# Nanobody variants against a bacterial BrnT family toxin

The target was a BrnT family toxin from bacteria.

Target sequence: MFEFDPNKSASNLEKHGIDFITAQQLWQDDYRLAVPAKTQGEERFALIAKLNQKVWTAVYTERGGNIRIISVRRAREKEEQLYEHYGI

Starting nanobody, numbered sequentially along the chain: QVQLVESGGGLVQAGDSLRLSCAASGLTNDNWRLGWFRQAPGREREFVASIRWSGSTRYGTDSVKGRFAISRDNAKNTMYLQMNSLKPEDTAVYYCAAVDKSGIGPREFYWGQGTQVTVSS

Folding the sequences together gives this model.
Amino acid sequence: MFEFDPNKSASNLEKHGIDFITAQQLWQDDYRLAVPAKTQGEERFALIAKLNQKVWTAVYTERGGNIRIISVRRAREKEEQLYEHYGI
Amino acid sequence: QVQLVESGGGLVQAGDSLRLSCAASGLTNDNWRLGWFRQAPGREREFVASIRWSGSTRYGTDSVKGRFAISRDNAKNTMYLQMNSLKPEDTAVYYCAAVDKSGIGPREFYWGQGTQVTVSS
């Protein structure tokens, strides 16, 4: 179901306070909002979702029905607004 | 093909109640989320309330939560918004919305045509 680079997961934990194992729980948020991410070529998405009372943004791609997590950070103000307005 | 048709809007006085309906067709599973949004002139569209097939609900603001009640009749594929104690600031076009949350990527929101609610003071 989920794929990721373990080295990027470890550095994401150091930089942003969340690894990609923990970040998988963002997909359990019933109010999660997926939006297109700005990219060239390979299609990427941003998931805006809540975990432990904080809103996060996870960049990911879809590969054969699997989710490949690329990066995870705290949501920006505009992303929180999208979540509150469109997260249903 | 998903289609959403709102009804029940109108002109009322402050303090009145209205019940909006949204007839939905093409919803093929219980992962569809239904909701109401509203848009006043010159403002961004705003989340009002949402409901799941299970009946679980979410409301946008505390003042809406205390005055508005969302419900659905799964047998009729119809969603309702009961609006009580209406205020002039509730004046807006009210939109029914649906989104299928069963996938892992972005999902298209489907919108109705809107129904006007006008609350005079």
């Amino acid at each position: 179901m989920f794929e990721f680079d373990p080295n990027k997961s470890a550095s994401n934990l150091e930089k942003h306070g969340i690894d990609f194992i923990t970040a998988q729980q963002l997909w359990q948020d019933d109010y999660r909002l997926a939006v297109p991410a700005k990219t060239q070529g390979e299609e990427r998405f941003a998931l805006i979702a809540k975990l432990n009372q904080k809103v996060w943004t996870a960049v990911y791609t879809e590969r054969g029905g699997n989710i490949r997590i690329i990066s995870v950070r705290r949501a920006r103000e505009k992303e929180e607004q999208l979540y509150e307005h469109y997260g249903i | 093909q998903v289609q959403l048709v709102e009804s029940g809007g109108g002109l009322v006085q402050a303090g009145d109640s209205l019940r909006l309906s949204c007839a939905a067709s093409g919803l093929t599973n219980d992962n569809w989320r239904l909701g109401w949004f509203r848009q006043a002139p010159g403002r961004e569209r705003e989340f009002v309330a949402s409901i799941r097939w299970s009946g679980s609900t979410r409301y946008g603001t505390d003042s809406v939560k205390g005055r508005f009640a969302i419900s659905r009749d799964n047998a009729k594929n119809t969603m309702y918004l009961q609006m009580n104690s209406l205020k002039p600031e509730d004046t807006a076009v009210y939109y029914c919305a649906a989104v299928d949350k069963s996938g892992i990527g972005p999902r298209e929101f489907y919108w109705g045509q809107g129904t006007q609610v006008t609350v005079s003071s």

All structures and binding outcomes here were predicted by a model, not measured.

1. The binder with G35T/S50D was predicted to bind far more weakly than the starting design. In CDR2, S50 had packed against the target's C-terminal residue, I88, which G35 in CDR1 only grazed. The variant had no reliable pose. Added bulk or a negative charge near this hydrophobic side chain may have been responsible.

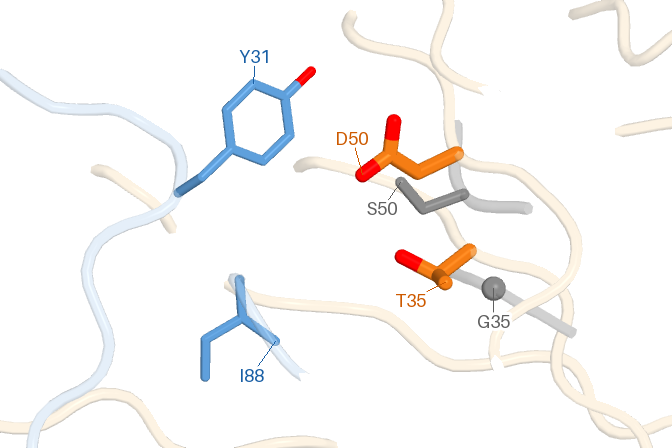
S50D and G35T near target Y31 and I88, with old side chains in gray, new ones in orange and target residues in blue. These views use one predicted model apiece and draw its polar contacts as dashes; the text goes by what most predictions agree on, which may be fewer bonds.

2. The R33L/S50N/I104R change sharply reduced predicted binding, and the binder could not be placed confidently. R33 in CDR1 had hydrogen-bonded to the backbone of target D30 and I88, which a leucine side chain cannot do. I104 in CDR3 had packed against target E62 and I67, a site that may not suit a long, charged arginine. Asparagine also added bulk beside target I88.

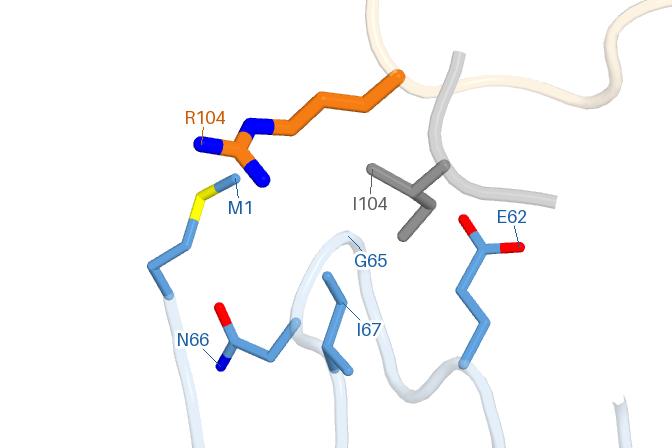
I104R near target E62, G65 and I67, with the variant laid onto the earlier pose.

3. For P106Q/F109V, predicted binding deteriorated greatly. Both positions lie in CDR3, where P106 had rested on target A34, V35, P36 and F45, and F109 on target Y86 and I88. No dependable pose emerged. A flexible, polar glutamine was plausibly a poor substitute for a rigid ring on this nonpolar patch, although valine may also have contributed.

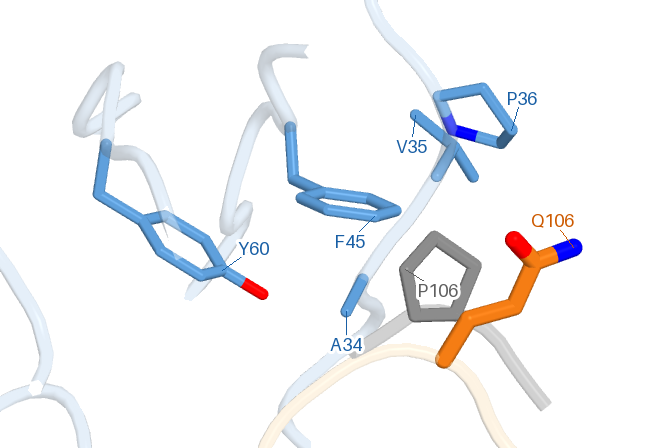
P106Q near target A34, V35, P36 and F45.

4. With T57S/I104Y/F109A applied, expected binding went down. T57 in CDR2 had only brushed target Y31, whereas the other replacements altered established packing: tyrosine put a large ring at the site beside target I67, and alanine removed the ring against target Y86. Without a credible pose, the cause remained uncertain. The starting sequence stayed the working design.

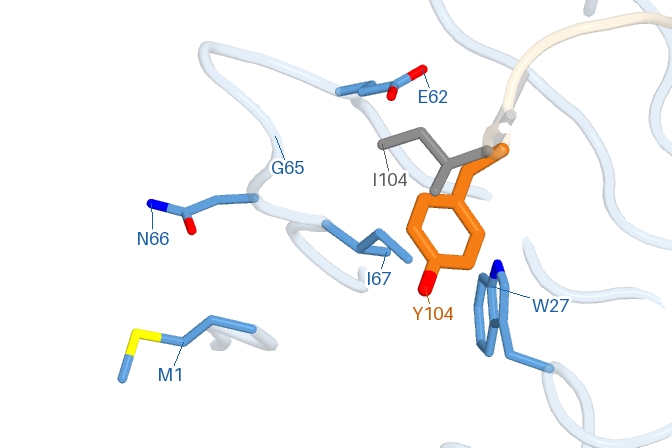
I104Y near target W27, E62, G65 and I67.

5. The S56R/R107T/F109T variant far outperformed the working design in predicted binding. In CDR3, R107 had made no stable contact, but T107 packed against target L33 and Y86 and hydrogen-bonded to the backbone of target A34, including a backbone-to-backbone bond. T109 exchanged aromatic packing for a hydrogen bond to target Y86. Position 56 in CDR2 had no persistent contact before or after. The small threonines may have let the loop settle against the target strand, though neither was tested alone. All three replacements were carried forward.

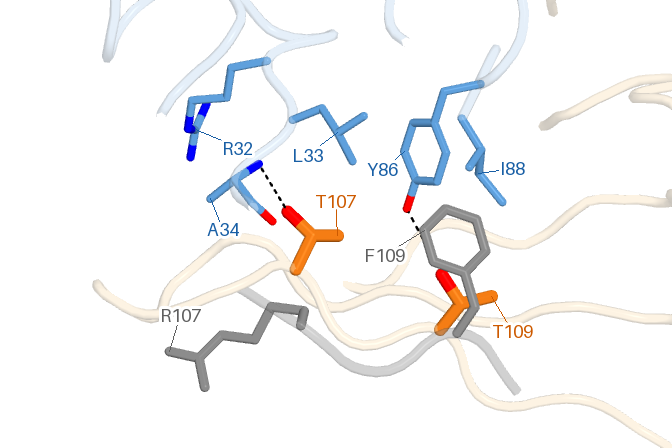
R107T and F109T near target L33, A34, Y86 and I88.

6. The binder with G35P/G105P fell far below the working design in predicted binding. G35 had lain just within reach of target I88, and G105 in CDR3 had skimmed target A34, F45 and Y60. The model found no convincing pose. Proline restricts the backbone and removes its amide hydrogen, so either glycine may have mattered for shape despite its slight contact.

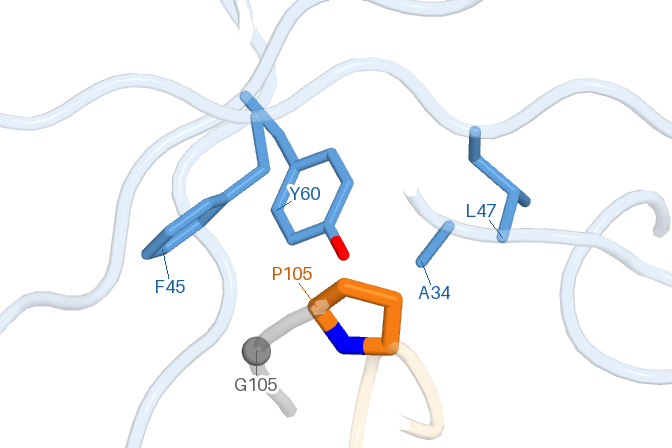
G105P near target A34, F45 and Y60, with the variant laid onto the earlier pose.

7. The R58T/I104T change was strongly detrimental to predicted binding. In CDR2, T58 kept the arginine's packing on target Y31 and added a hydrogen bond to it, but no longer reached target G87. T104 retained the backbone bond to target Y60 and packing on I67, and hydrogen-bonded to target E62, but lost packing on target Y60, E62 and G65. The new polar contacts apparently did not compensate for the lost surface.

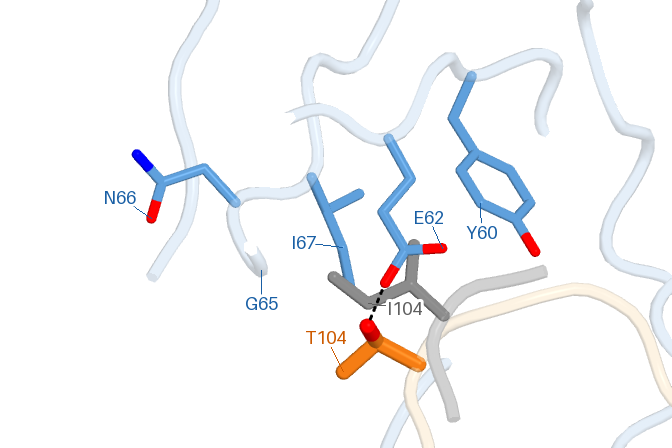
I104T near target Y60, E62, G65 and I67.

8. For L34Q/R58Q/P106V, the prediction was a large loss of binding, with no trustworthy pose. L34 in CDR1 had hardly touched target I88, but this position usually faces the nanobody core, where glutamine would fit poorly. The other replacements removed the arginine lying on target Y31 and G87 and the proline lying on target V35, P36 and F45.

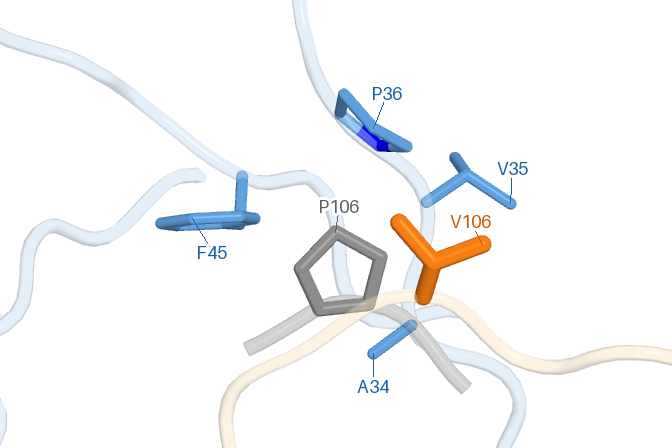
P106V near target A34, V35, P36 and F45.

9. When L34F/G105R/P106I was introduced, expected binding dropped steeply, and the pose was unresolved. Isoleucine kept position 106 nonpolar but lacked proline's backbone constraint. Arginine may have crowded the space between G105 and target A34, F45 and Y60, and phenylalanine may have strained the nanobody core.

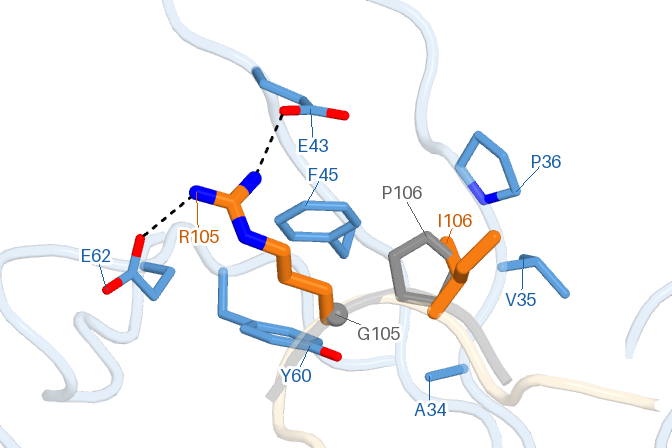
P106I and G105R near target V35, P36, F45 and Y60.

10. The R33N/V99A variant's predicted binding exceeded that of the working design. R33 had formed a salt bridge with target D30 but also sat near the like charge of target R32. N33 gave up both while keeping the bond to the target D30 backbone and packing on I88, so relief of repulsion may have helped. In CDR3, A99 preserved the valine's contact with target I88 and added target Y86. Binder R58 gained a salt bridge to target E84, while K101 lost its bond to the target D30 backbone. Both replacements were retained.

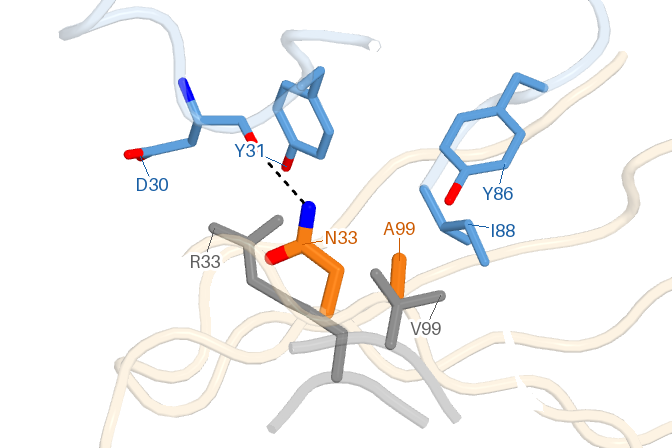
R33N and V99A near target D30, Y31, Y86 and I88.

11. The binder with G35D/S50R/I104K was predicted to underperform the working design by a wide margin. S50 had hydrogen-bonded to the backbone of target G87 and, like G35, lay beside target I88, while I104 had packed against target E62, G65 and I67. No reliable pose was obtained. Each replacement put a charge into a close-fitting site, and the nearby target E62 evidently did not rescue the lysine variant.

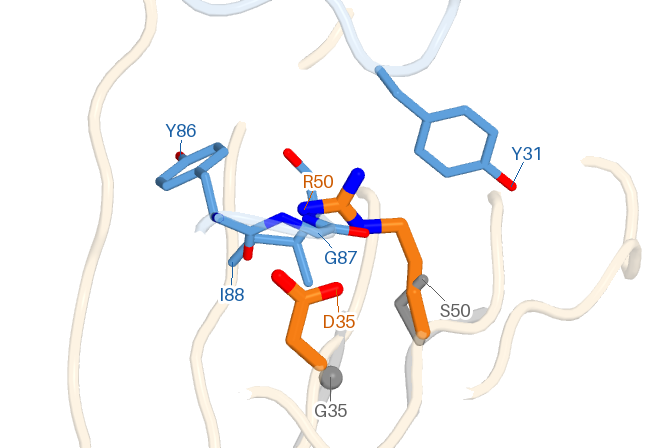
S50R and G35D near target Y31, G87 and I88, with the variant laid onto the earlier pose.

12. The K101M/P106F change greatly weakened predicted binding, and the pose shifted. K101 in CDR3 had hydrogen-bonded to the backbone of target R32 and I88; M101 instead packed against target V35 and L82. F106 left the proline's patch and only grazed target K38, and binder N33 lost its contacts with target D30 and I88. Loss of the lysine amine, the larger ring or both probably displaced the binder.

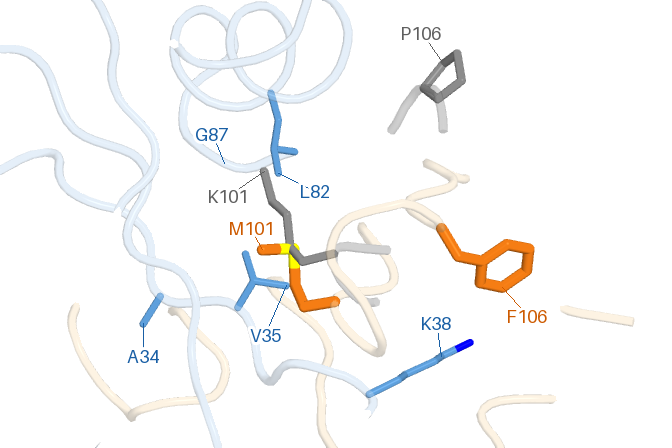
K101M and P106F near target V35, K38 and L82, with the old binder laid onto the new pose.

13. For R52S/W53L, predicted binding improved. In CDR2, R52 had formed a salt bridge with target D30. S52 hydrogen-bonded to it instead, packed against target D30 and Y31, and made a backbone hydrogen bond to Y31. Binder S50 gained hydrogen bonds to target Y31, and S54 gained one to target D30. Position 53 had no lasting contact in either form. The shorter side chain at 52 may have let CDR2 approach more closely, although its effect was not isolated. This variant became the working design.

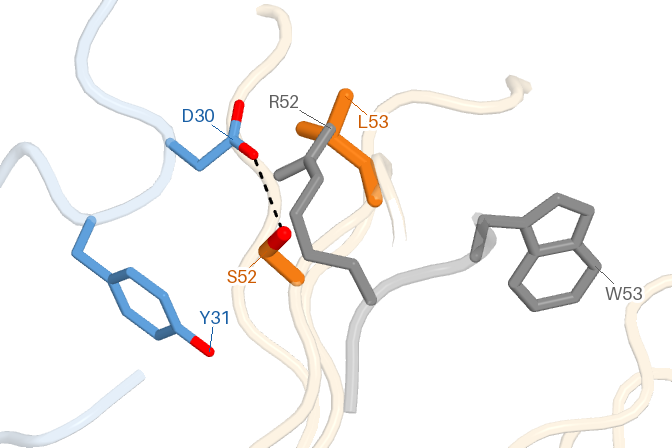
R52S and W53L near target D30 and Y31.

14. With I51N/S54D/R58D in CDR2, expected binding fell heavily, and no confident placement was found. S54 had hydrogen-bonded to target D30 and R58 had paired with target E84, so both aspartates probably faced like charges. I51 had only marginal contact with target Y31, but asparagine may have disturbed packing within the nanobody.

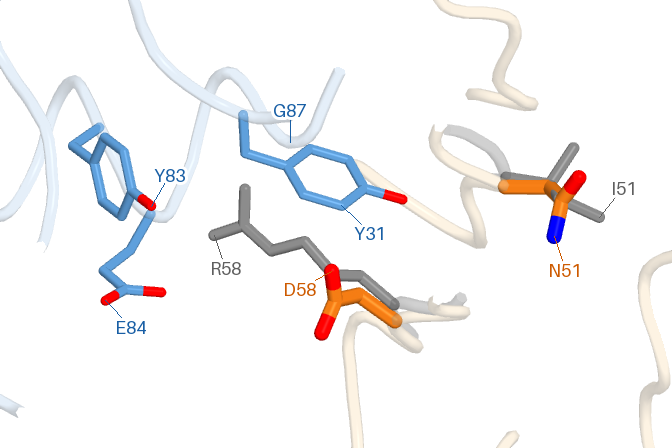
R58D and I51N near target Y31, E84 and G87, with the variant laid onto the earlier pose.

15. The N29F/L34I variant roughly matched the working design in predicted binding. Neither asparagine nor phenylalanine at CDR1 position 29 engaged the target steadily, and I34, like the leucine, only brushed target I88. Binder L53 gained packing on target D30, while S50 and R58 lost some contacts. These peripheral or conservative replacements appeared to be tolerated but were not kept.

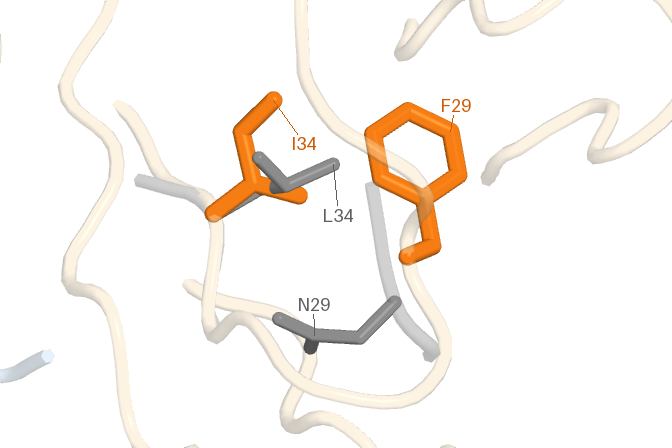
L34I and N29F, with no target residue close enough to be drawn.

16. The binder with A97V/G105V/T107F in CDR3 was predicted to bind less well than the working design. V97 turned a marginal contact with target I88 into packing. V105 packed against target L33, V35 and Y86 and took over the backbone pairing with target A34 from position 107, where phenylalanine contacted target L33 and Y86. Binder F37 lost target Y86, and S52 lost target Y31. The added bulk seemed to shift the loop at the expense of contacts elsewhere.

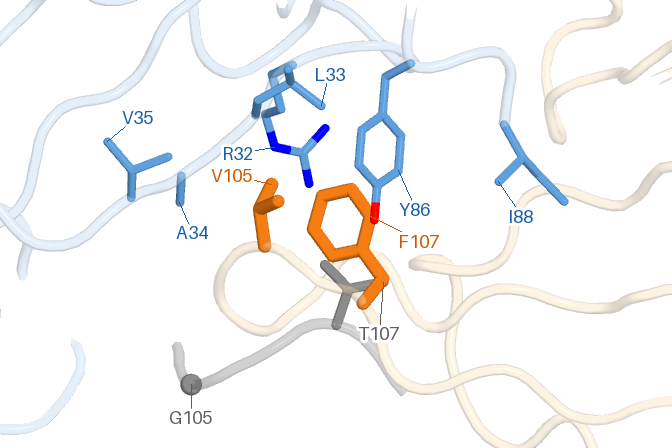
T107F and G105V near target L33, A34, V35 and Y86, with the old binder laid onto the new pose.

The best design overall was variant 13, carrying R33N/R52S/W53L/S56R/V99A/R107T/F109T. It had a confidently modelled interface and was predicted to bind far better than the starting nanobody.

Final sequence: QVQLVESGGGLVQAGDSLRLSCAASGLTNDNWNLGWFRQAPGREREFVASISLSGRTRYGTDSVKGRFAISRDNAKNTMYLQMNSLKPEDTAVYYCAAADKSGIGPTETYWGQGTQVTVSS

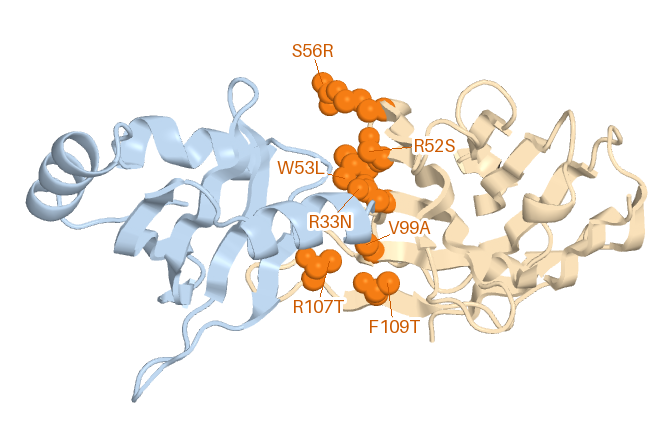
The final complex, with the target in pale blue, the binder in pale orange and side chains that differ from the start as orange spheres.

The predictions favored a binder that fits closely around the target's C-terminal Y86 to I88 and hydrogen-bonds along target D30 to A34. Because replacements were always combined, preferences at single positions remain inferences. In CDR3, these were threonines at 107 and 109 for target A34 and Y86, isoleucine at 104 beside target I67, proline at 106 on target V35, P36 and F45, and lysine at 101 for the target R32 and I88 backbone. Target D30 and Y31 were best met by small polar residues, namely binder N33, S50, S52 and S54, with R58 reaching target E84. Binder A99 and the framework residues F37 and F47 supplied nonpolar packing against the target's C-terminus.

The predictions disfavored replacing binder G35 or G105, enlarging S50, exchanging I104 or P106, and placing acidic residues opposite target D30 or E84. Added bulk or charge generally fared worse than compact side chains that preserved packing and left room for backbone hydrogen bonds.